# Swapping side chains on a minibinder for a DUF2441 domain-containing protein

This site on a DUF2441 domain-containing protein from Negativicutes poses a problem of mixed chemistry. Aromatic and aliphatic side chains lie among charged and polar ones, across helices and loops. A binder has to cover the greasy surface without cutting polar groups off from water and leaving them unpaired.

Target sequence: MDQVKDEIFYHIGTFKEGQREVIGKKVNPFFKSFDNFGYTGAIGWNQCVELLKEYQLYARERIFEDIRLASFPSLPSRKTCLWLLRADHLMDKVTYWREELSPEKHLYKLSCTGNIHVADDAFLTPRFGFLPTYREDAVKYWSGEWVSKSCIHEEVLFQGEVFVIKDYGSVTDDIFSSHPELR

Starting binder, 71 residues long: MSKEFKRKLDYYWEMALDPNSTKEEKKEGAEVMNIIYQTNAIADSPDAKSEENQKKISDLLEKLFEFLKKQ

Computed backbone of the complex, before any changes:
Amino acid sequence: MDQVKDEIFYHIGTFKEGQREVIGKKVNPFFKSFDNFGYTGAIGWNQCVELLKEYQLYARERIFEDIRLASFPSLPSRKTCLWLLRADHLMDKVTYWREELSPEKHLYKLSCTGNIHVADDAFLTPRFGFLPTYREDAVKYWSGEWVSKSCIHEEVLFQGEVFVIKDYGSVTDDIFSSHPELR
Amino acid sequence: MSKEFKRKLDYYWEMALDPNSTKEEKKEGAEVMNIIYQTNAIADSPDAKSEENQKKISDLLEKLFEFLKKQ
């Protein structure tokens, strides 16, 4: 449904200014991290809990991709997508997301041509009830249902071509003081 | 060793997902997955370090390992 051409978006990640990239063919860094599942150190209770957290994320992503393939196959896959931020309320969104990210991540302005899916990240939160609740929430996520009260929960999944227009620097820096037009 | 841990979790996950699983198999797989959920919910709570919650996590992990030993 949602096609874009030379449209401006923002991204927290690791690009270079002037870079061009085709998104949708390679497994993204989030999904690639599951290749290292299986923790290499000794298994204590803390490491076991960490493995269970990683396994729960892995299980969620398997259900979400299965539902996408079955019912929403034209939408960008969470395995190969790029996550974008729209300009509306950008400072609040960057503040919300940077707590999950490392200091080597930068904020970028992108020109994007391809297709997007806008989803509510509330449907990613695990609920008791196991498999049926993840399947219900996956359908809502891929259908574009919205329950959150704030736009900071917005996920924009993208596949297509990107051009990196500008590197604003590390997300741990005070980007918005230096670039108040982004607020 | 850690790969074996994932393989054993996958066994219960696939059992819960497989439409050909019996009612008892689906219940068993769901129980394992709910142990994972409950453990993570307690571990993410503000009072995760309390004696009570550490005991709950311990009990849940013991139950989990009883399931995993079967595989």
């Amino acid at each position: 449904m949602d096609q874009v051409k030379d449209e401006i978006f923002y991204h927290i990640g690791t690009f270079k200014e002037g870079q061009r990239e085709v998104i949708g063919k390679k497994v993204n860094p989030f999904f690639k991290s599951f290749d290292n599942f299986g923790y290499t150190g000794a298994i204590g209770w803390n490491q076991c809990v960490e493995l269970l957290k990683e396994y729960q994320l892995y299980a969620r992503e398997r259900i979400f991709e299965d539902i996408r393939l079955a019912s929403f196959p034209s939408l960008p896959s969470r395995k190969t997508c790029l996550w974008l931020l729209r300009a509306d309320h950008l400072m609040d969104k960057v503040t919300y997301w940077r707590e999950e990210l490392s200091p080597e991540k930068h904020l970028y302005k992108l020109s994007c041509t391809g297709n997007i899916h806008v989803a509510d990240d509330a449907f990613l939160t695990p609920r008791f009830g196991f498999l049926p609740t993840y399947r219900e929430d996956a359908v809502k996520y891929w259908s574009g249902e919205w329950v959150s009260k704030s736009c900071i929960h917005e996920e924009v999944l993208f596949q297509g071509e990107v051009f990196v227009i500008k590197d604003y620097g590390s997300v741990t820096d005070d980007i918005f003081s230096s670039h108040p037009e982004l607020r | 060793m850690s790969k074996e841990f994932k393989r054993k979790l996958d066994y219960y996950w696939e059992m819960a997902l497989d439409p050909n699983s019996t009612k008892e198999e689906k219940k068993e797989g769901a129980e394992v997955m709910n142990i994972i959920y409950q453990t993570n919910a307690i571990a993410d709570s503000p009072d995760a370090k309390s004696e009570e919650n550490q005991k709950k996590i311990s009990d849940l992990l013991e139950k989990l390992f009883e399931f995993l030993k079967k595989q």

All structures and binding effects described here are computed rather than measured.

In the starting model, binder helix 1 runs past target Tyr55 and Arg62, helix 2 meets target Leu52, Lys53 and the loop around Phe128, and helix 3 rests against target Trp45 and Cys48. Each variant makes its swaps on the running best binder, initially the starting design.

## S2R and L61Y

Predicted binding with S2R and L61Y worsens. Binder Ser2, in the opening loop, hydrogen-bonds to the backbone of target Tyr39. Arginine stays against target Gly38 and Tyr39 but loses that bond. On helix 3, Tyr61 keeps leucine's contact with target Trp45 and reaches target Cys48, which binder Phe65 no longer touches. Either the missing bond or crowding by the larger ring could be responsible.

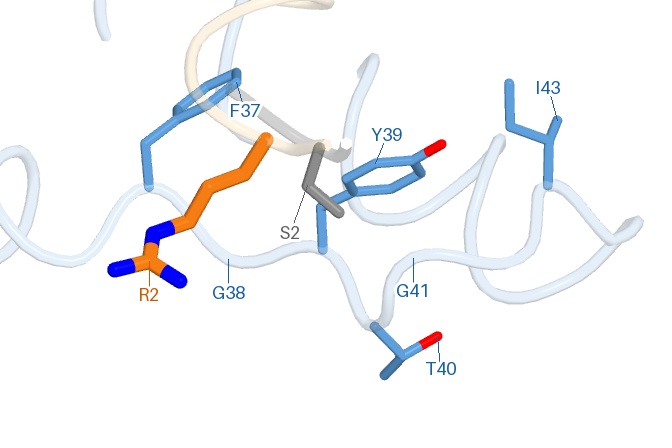
S2R near target Gly38 and Tyr39, with the old side chain gray, the new one orange and target residues blue. These views use one predicted model apiece and draw its polar contacts as dashes; the description keeps to bonds found in a majority of the models.

## A30E and Y37K

The computed outcome of A30E and Y37K for engagement of the target is a large loss. Both sit on helix 2, where Ala30 has no lasting target contact and Tyr37 lies against target Pro126, Arg127 and Phe128. The variant cannot be placed reliably on the target. Lysine plausibly fails to replace a broad ring against that loop, though the new glutamate may also disturb the binder.

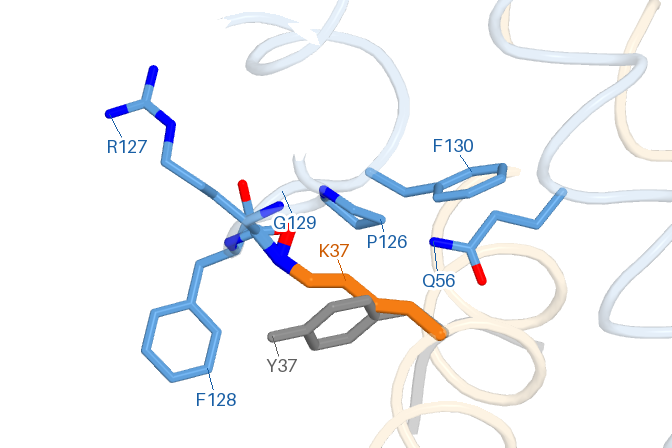
Y37K beside target Pro126, Arg127 and Phe128.

## K3R and D44G

The short version for K3R and D44G: likely no change in predicted binding. Lys3 on helix 1 only grazes target Gly38, and arginine finds no regular partner. Gly44 on helix 2 gives up aspartate's salt bridge to target Lys53, while binder Asn40 gains a hydrogen bond to that lysine's backbone. The bridge may be worth little, or the new bond may compensate. Neither swap is kept.

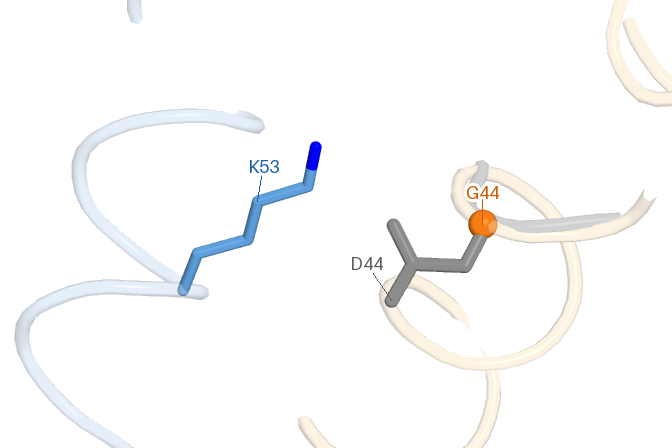
D44G beside target Lys53.

## K3N and D10E

For the K3N and D10E variant, the computed verdict is detrimental. Asp10 on helix 1 hydrogen-bonds to target Tyr55 and pairs with target Arg62, whereas glutamate merely leans on the tyrosine. Asn3 makes no lasting contact, and binder Lys6 leaves target Phe37. Glutamate preserves aspartate's charge but adds a methylene, so a reasonable inference is that this polar network depends on reach as well as charge.

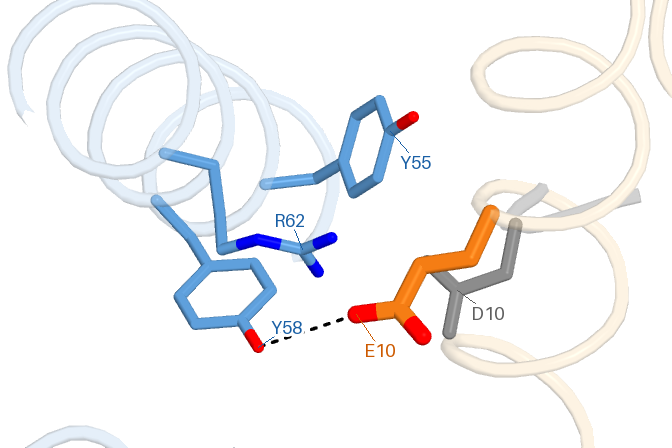
D10E with target Tyr55, Tyr58 and Arg62.

## F5A and L9V

Taken together, F5A and L9V appear to disfavor binding strongly in the model, which yields no trustworthy complex. On helix 1, Phe5 covers target Cys48, Leu51 and Leu52, and Leu9 lies against target Tyr55. Both swaps remove nonpolar bulk, probably leaving this patch poorly filled. Valine also branches close to the backbone, which suits a helix less well.

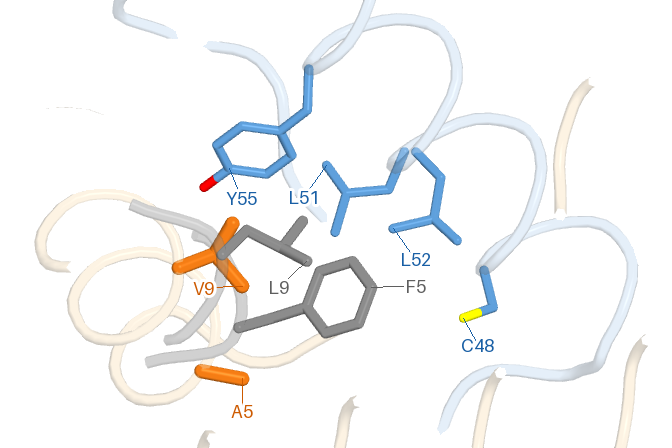
F5A and L9V facing target Cys48, Leu51, Leu52 and Tyr55.

## D44F and L61R

Note that D44F and L61R are expected to weaken the complex greatly. No dependable binding arrangement emerges. Phenylalanine cannot reproduce the salt bridge from binder Asp44 to target Lys53, and arginine brings charge to where binder Leu61 meets target Trp45. Since the Gly44 variant tolerates losing that bridge, charge at position 61 or bulk at 44 seems the likelier trouble.

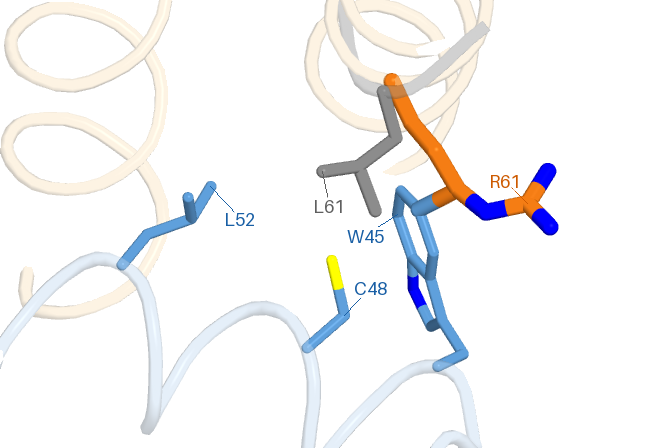
L61R near target Trp45, Cys48 and Leu52.

## N40H and D44M

Modelled binding with N40H and D44M worsens. Asn40 on helix 2 sits against target Leu52 and Lys53 and hydrogen-bonds to both target Gln56 and the Leu52 backbone. Histidine keeps the Gln56 bond but loses its hold on Leu52. Binder Met44 touches target Lys53 without pairing with its charge. The compact amide may fit this spot better than a ring, although the two swaps cannot be separated.

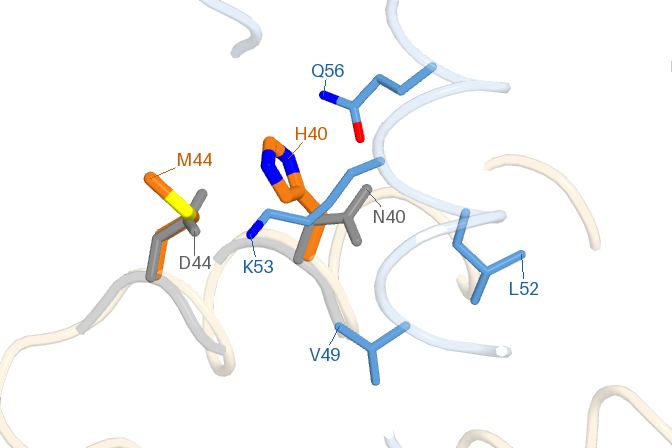
N40H and D44M with target Leu52, Lys53 and Gln56.

## L17I and L64G

For engagement of the target, the predicted outcome of L17I and L64G is a loss. On helix 1, Ile17 drops leucine's contact with target Leu131. On helix 3, Gly64 has no side chain to meet target Leu52 as leucine does. Binder Phe5 also slips off target Cys48. Thinner hydrophobic coverage is a plausible cause, and glycine may loosen the helix too.

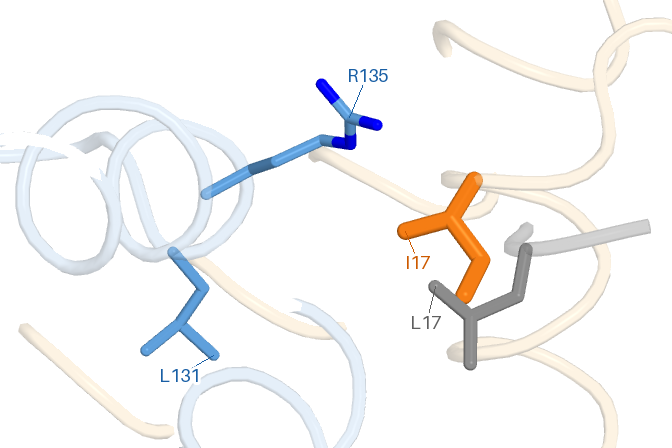
L17I near target Leu131 and Arg135.

## K3R and K6R

In short, K3R and K6R likely leave computed binding as it is. Arg3 again loses the glancing contact with target Gly38. On helix 1, Arg6 retains lysine's contacts with target Phe37, Tyr55 and Tyr58 and adds a hydrogen bond to the last. An extra bond need not help, perhaps because it replaces one with water. The starting design remains the running best.

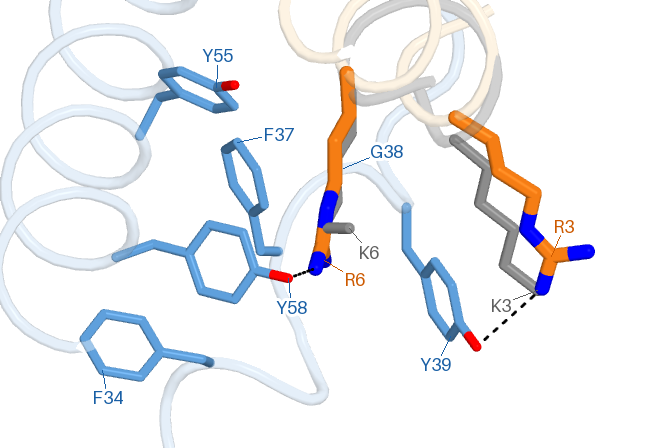
K6R and K3R with target Phe37, Gly38, Tyr55 and Tyr58.

## L9K and E14H

The modelled verdict on L9K and E14H is severely detrimental, and the binder's placement becomes uncertain. Lysine introduces a charge where binder Leu9 covers target Tyr55. Further along helix 1, histidine removes the negative charge with which Glu14 pairs with target Arg62. Burying a charge and breaking an ion pair could each contribute.

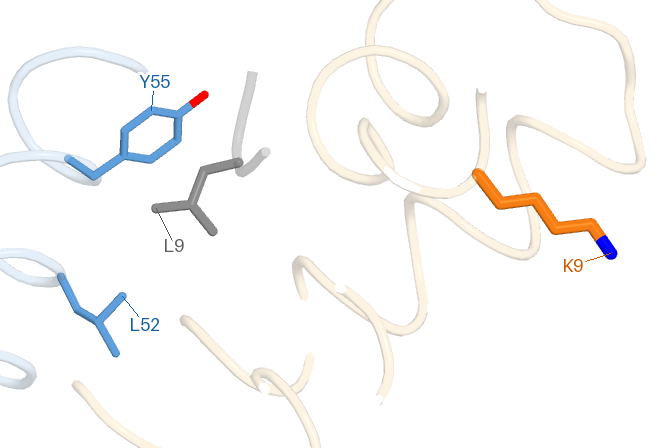
L9K laid onto the earlier design's pose, near target Leu52 and Tyr55.

## D44I and L61H

As a pair, D44I and L61H appear to disfavor predicted binding heavily. Binder Ile44 loses the link to target Lys53, binder His61 touches target Cys48 as well as Trp45, and binder Ser2 leaves target Gly38. These modest shifts do not explain so large a loss. Histidine may simply be too polar to stand in for leucine here.

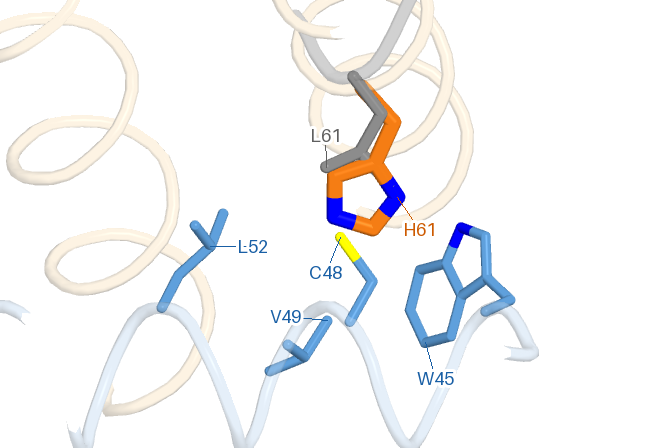
L61H among target Trp45, Cys48, Val49 and Leu52.

## K3E and W13L

K3E and W13L are expected to strengthen the complex with the target. Trp13 on helix 1 contacts target Ala59, Arg62, Ile63 and Phe130, while the smaller leucine settles against target Tyr55, Tyr58, Ala59 and Phe130. Binder Leu17 now reaches target Ile63, although binder Asp10 loses its bridge to target Arg62 in this model.

Less bulk may let the helix seat more comfortably. Binder Glu3 has no lasting target contact, but its reversed charge could still matter. Both swaps enter the running best.

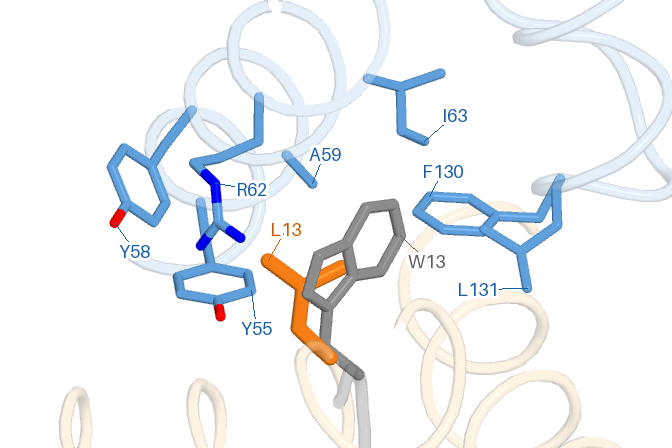
W13L with target Tyr55, Tyr58, Ala59, Arg62, Ile63 and Phe130.

## E14D and L64Y

Predicted binding with E14D and L64Y improves. Binder Asp14 keeps the salt bridge to target Arg62, and binder Tyr64 keeps the contact with target Leu52. Elsewhere, binder Met1 settles against target Phe34 and forms backbone hydrogen bonds with it and target Phe37. Binder Ser2, Lys6 and Leu13 lose their packing against target Tyr39, Phe37 and Tyr55, respectively.

A shorter acid may sacrifice less freedom on pairing, and a ring may cover more surface, but neither effect is isolated. Both swaps carry forward with K3E and W13L.

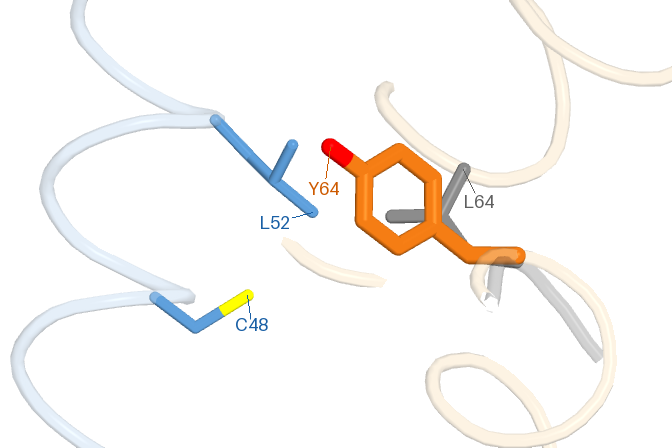
L64Y beside target Cys48 and Leu52.

## D10L and N40M

The computed outcome of D10L and N40M is a steep loss of engagement, with no credible bound structure. In the running best, binder Asp10 bonds to target Tyr55 and once more pairs with target Arg62, while binder Asn40 bonds to target Gln56 and the Leu52 backbone. Nonpolar replacements probably leave these target groups without partners.

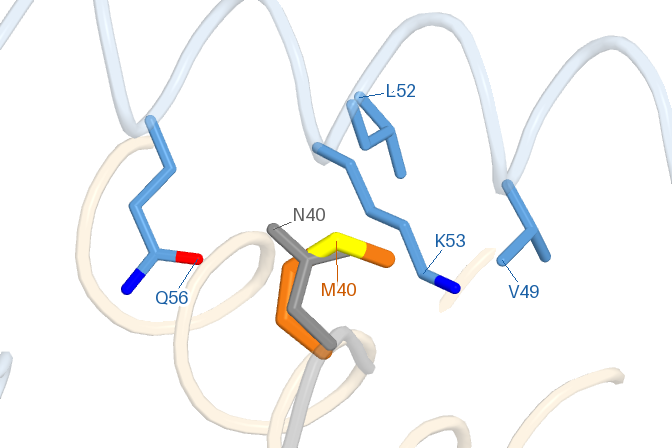
N40M near target Leu52, Lys53 and Gln56.

## A16M and L61Y

The short prediction for A16M and L61Y: likely much worse binding. On helix 1, Ala16 only brushes target Leu131 and Arg135, and methionine is similarly marginal beside target Ile63 and Arg135. Binder Tyr61 leaves target Trp45 for Cys48 and Leu52, bonding to the backbone of target Val49. Binder Lys6 and Ile36 gain contacts, but binder Met1 loses target Phe34 and Glu54. Both variants containing Tyr61 fare worse, suggesting that its ring fits poorly despite the added contacts.

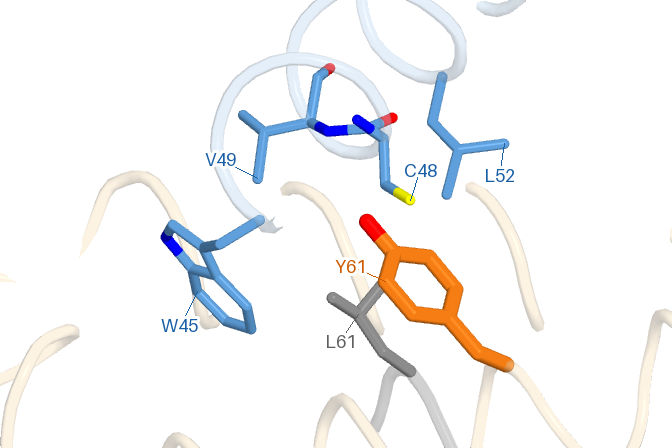
L61Y with target Trp45, Cys48, Val49 and Leu52.

## D14E and A16R

The computed verdict for D14E and A16R is strongly detrimental, and no reliable complex results. Binder Asp14 pairs with target Arg62, but so does glutamate in earlier designs. Suspicion therefore falls on binder Arg16, which puts a long, positive side chain in place of an alanine near target Arg135, though this swap is not tested alone.

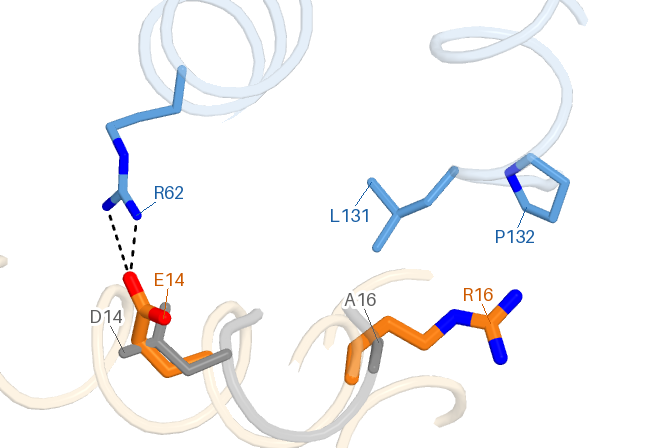
A16R and D14E near target Arg62, Leu131 and Pro132.

## K6L and I36E

Taken jointly, K6L and I36E appear to disfavor modelled binding sharply, leaving the bound position unresolved. In the running best, binder Lys6 pairs with target Asp35 and lies along target Tyr58, while Ile36 on helix 2 covers target Leu52. Leucine cannot form the ion pair, and glutamate would be costly to bury against a nonpolar side chain. Either may account for the loss.

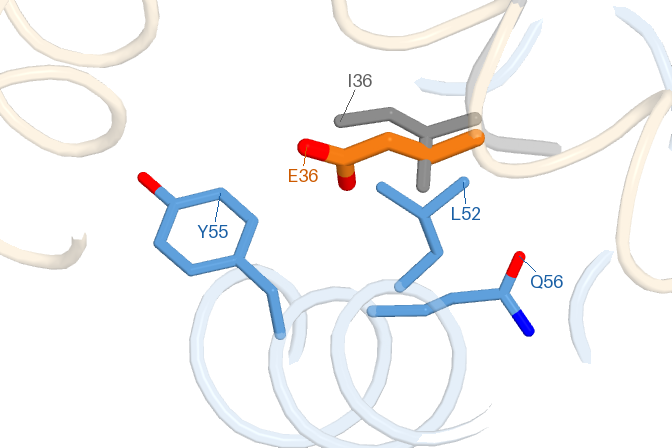
I36E beside target Leu52, Tyr55 and Gln56.

## What this target wants from a binder

The best design carries K3E, W13L, E14D and L64Y. It is predicted to bind far better than the start, with a confidently modelled interface.

Final sequence: MSEEFKRKLDYYLDMALDPNSTKEEKKEGAEVMNIIYQTNAIADSPDAKSEENQKKISDLLEKYFEFLKKQ

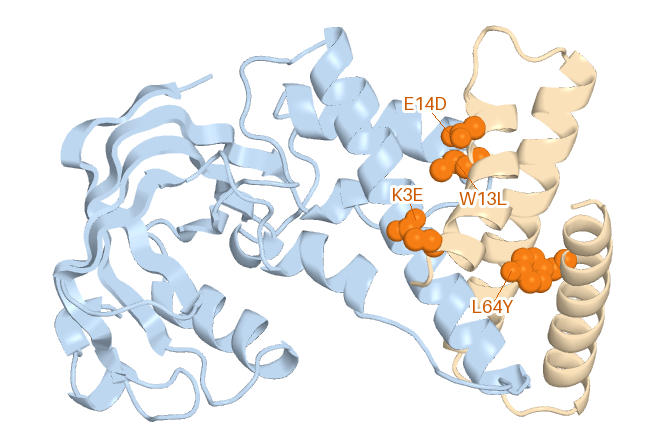
The whole final complex, with the target pale blue, the binder pale orange and the side chains of K3E, W13L, E14D and L64Y as orange spheres.

Because the swaps come in pairs, preferences at single positions remain inferences. The predictions favor hydrophobic coverage of target Leu51, Leu52 and Tyr55 by binder Phe5, Leu9, Ile36 and Tyr64. They also favor leucine at binder position 61 against target Trp45, an aromatic ring at 37 against the target's Phe128 loop, and a medium-sized aliphatic side chain at 13 beside target Ala59.

Among polar groups, they favor short, well-placed side chains: binder Asp10 and Asp14 toward target Arg62, and binder Asn40 toward target Gln56 and the Leu52 backbone. Binder position 6 accepts lysine or arginine, position 3 accepts either charge, and position 44 tolerates glycine, though every variant with a large hydrophobic residue there fares worse.

The predictions argue against shrinking binder positions 5, 9 and 64, charging the hydrophobic contacts, enlarging Ala16 or Leu61, and trading the hydrogen-bonding side chains at 10 and 40 for greasy ones.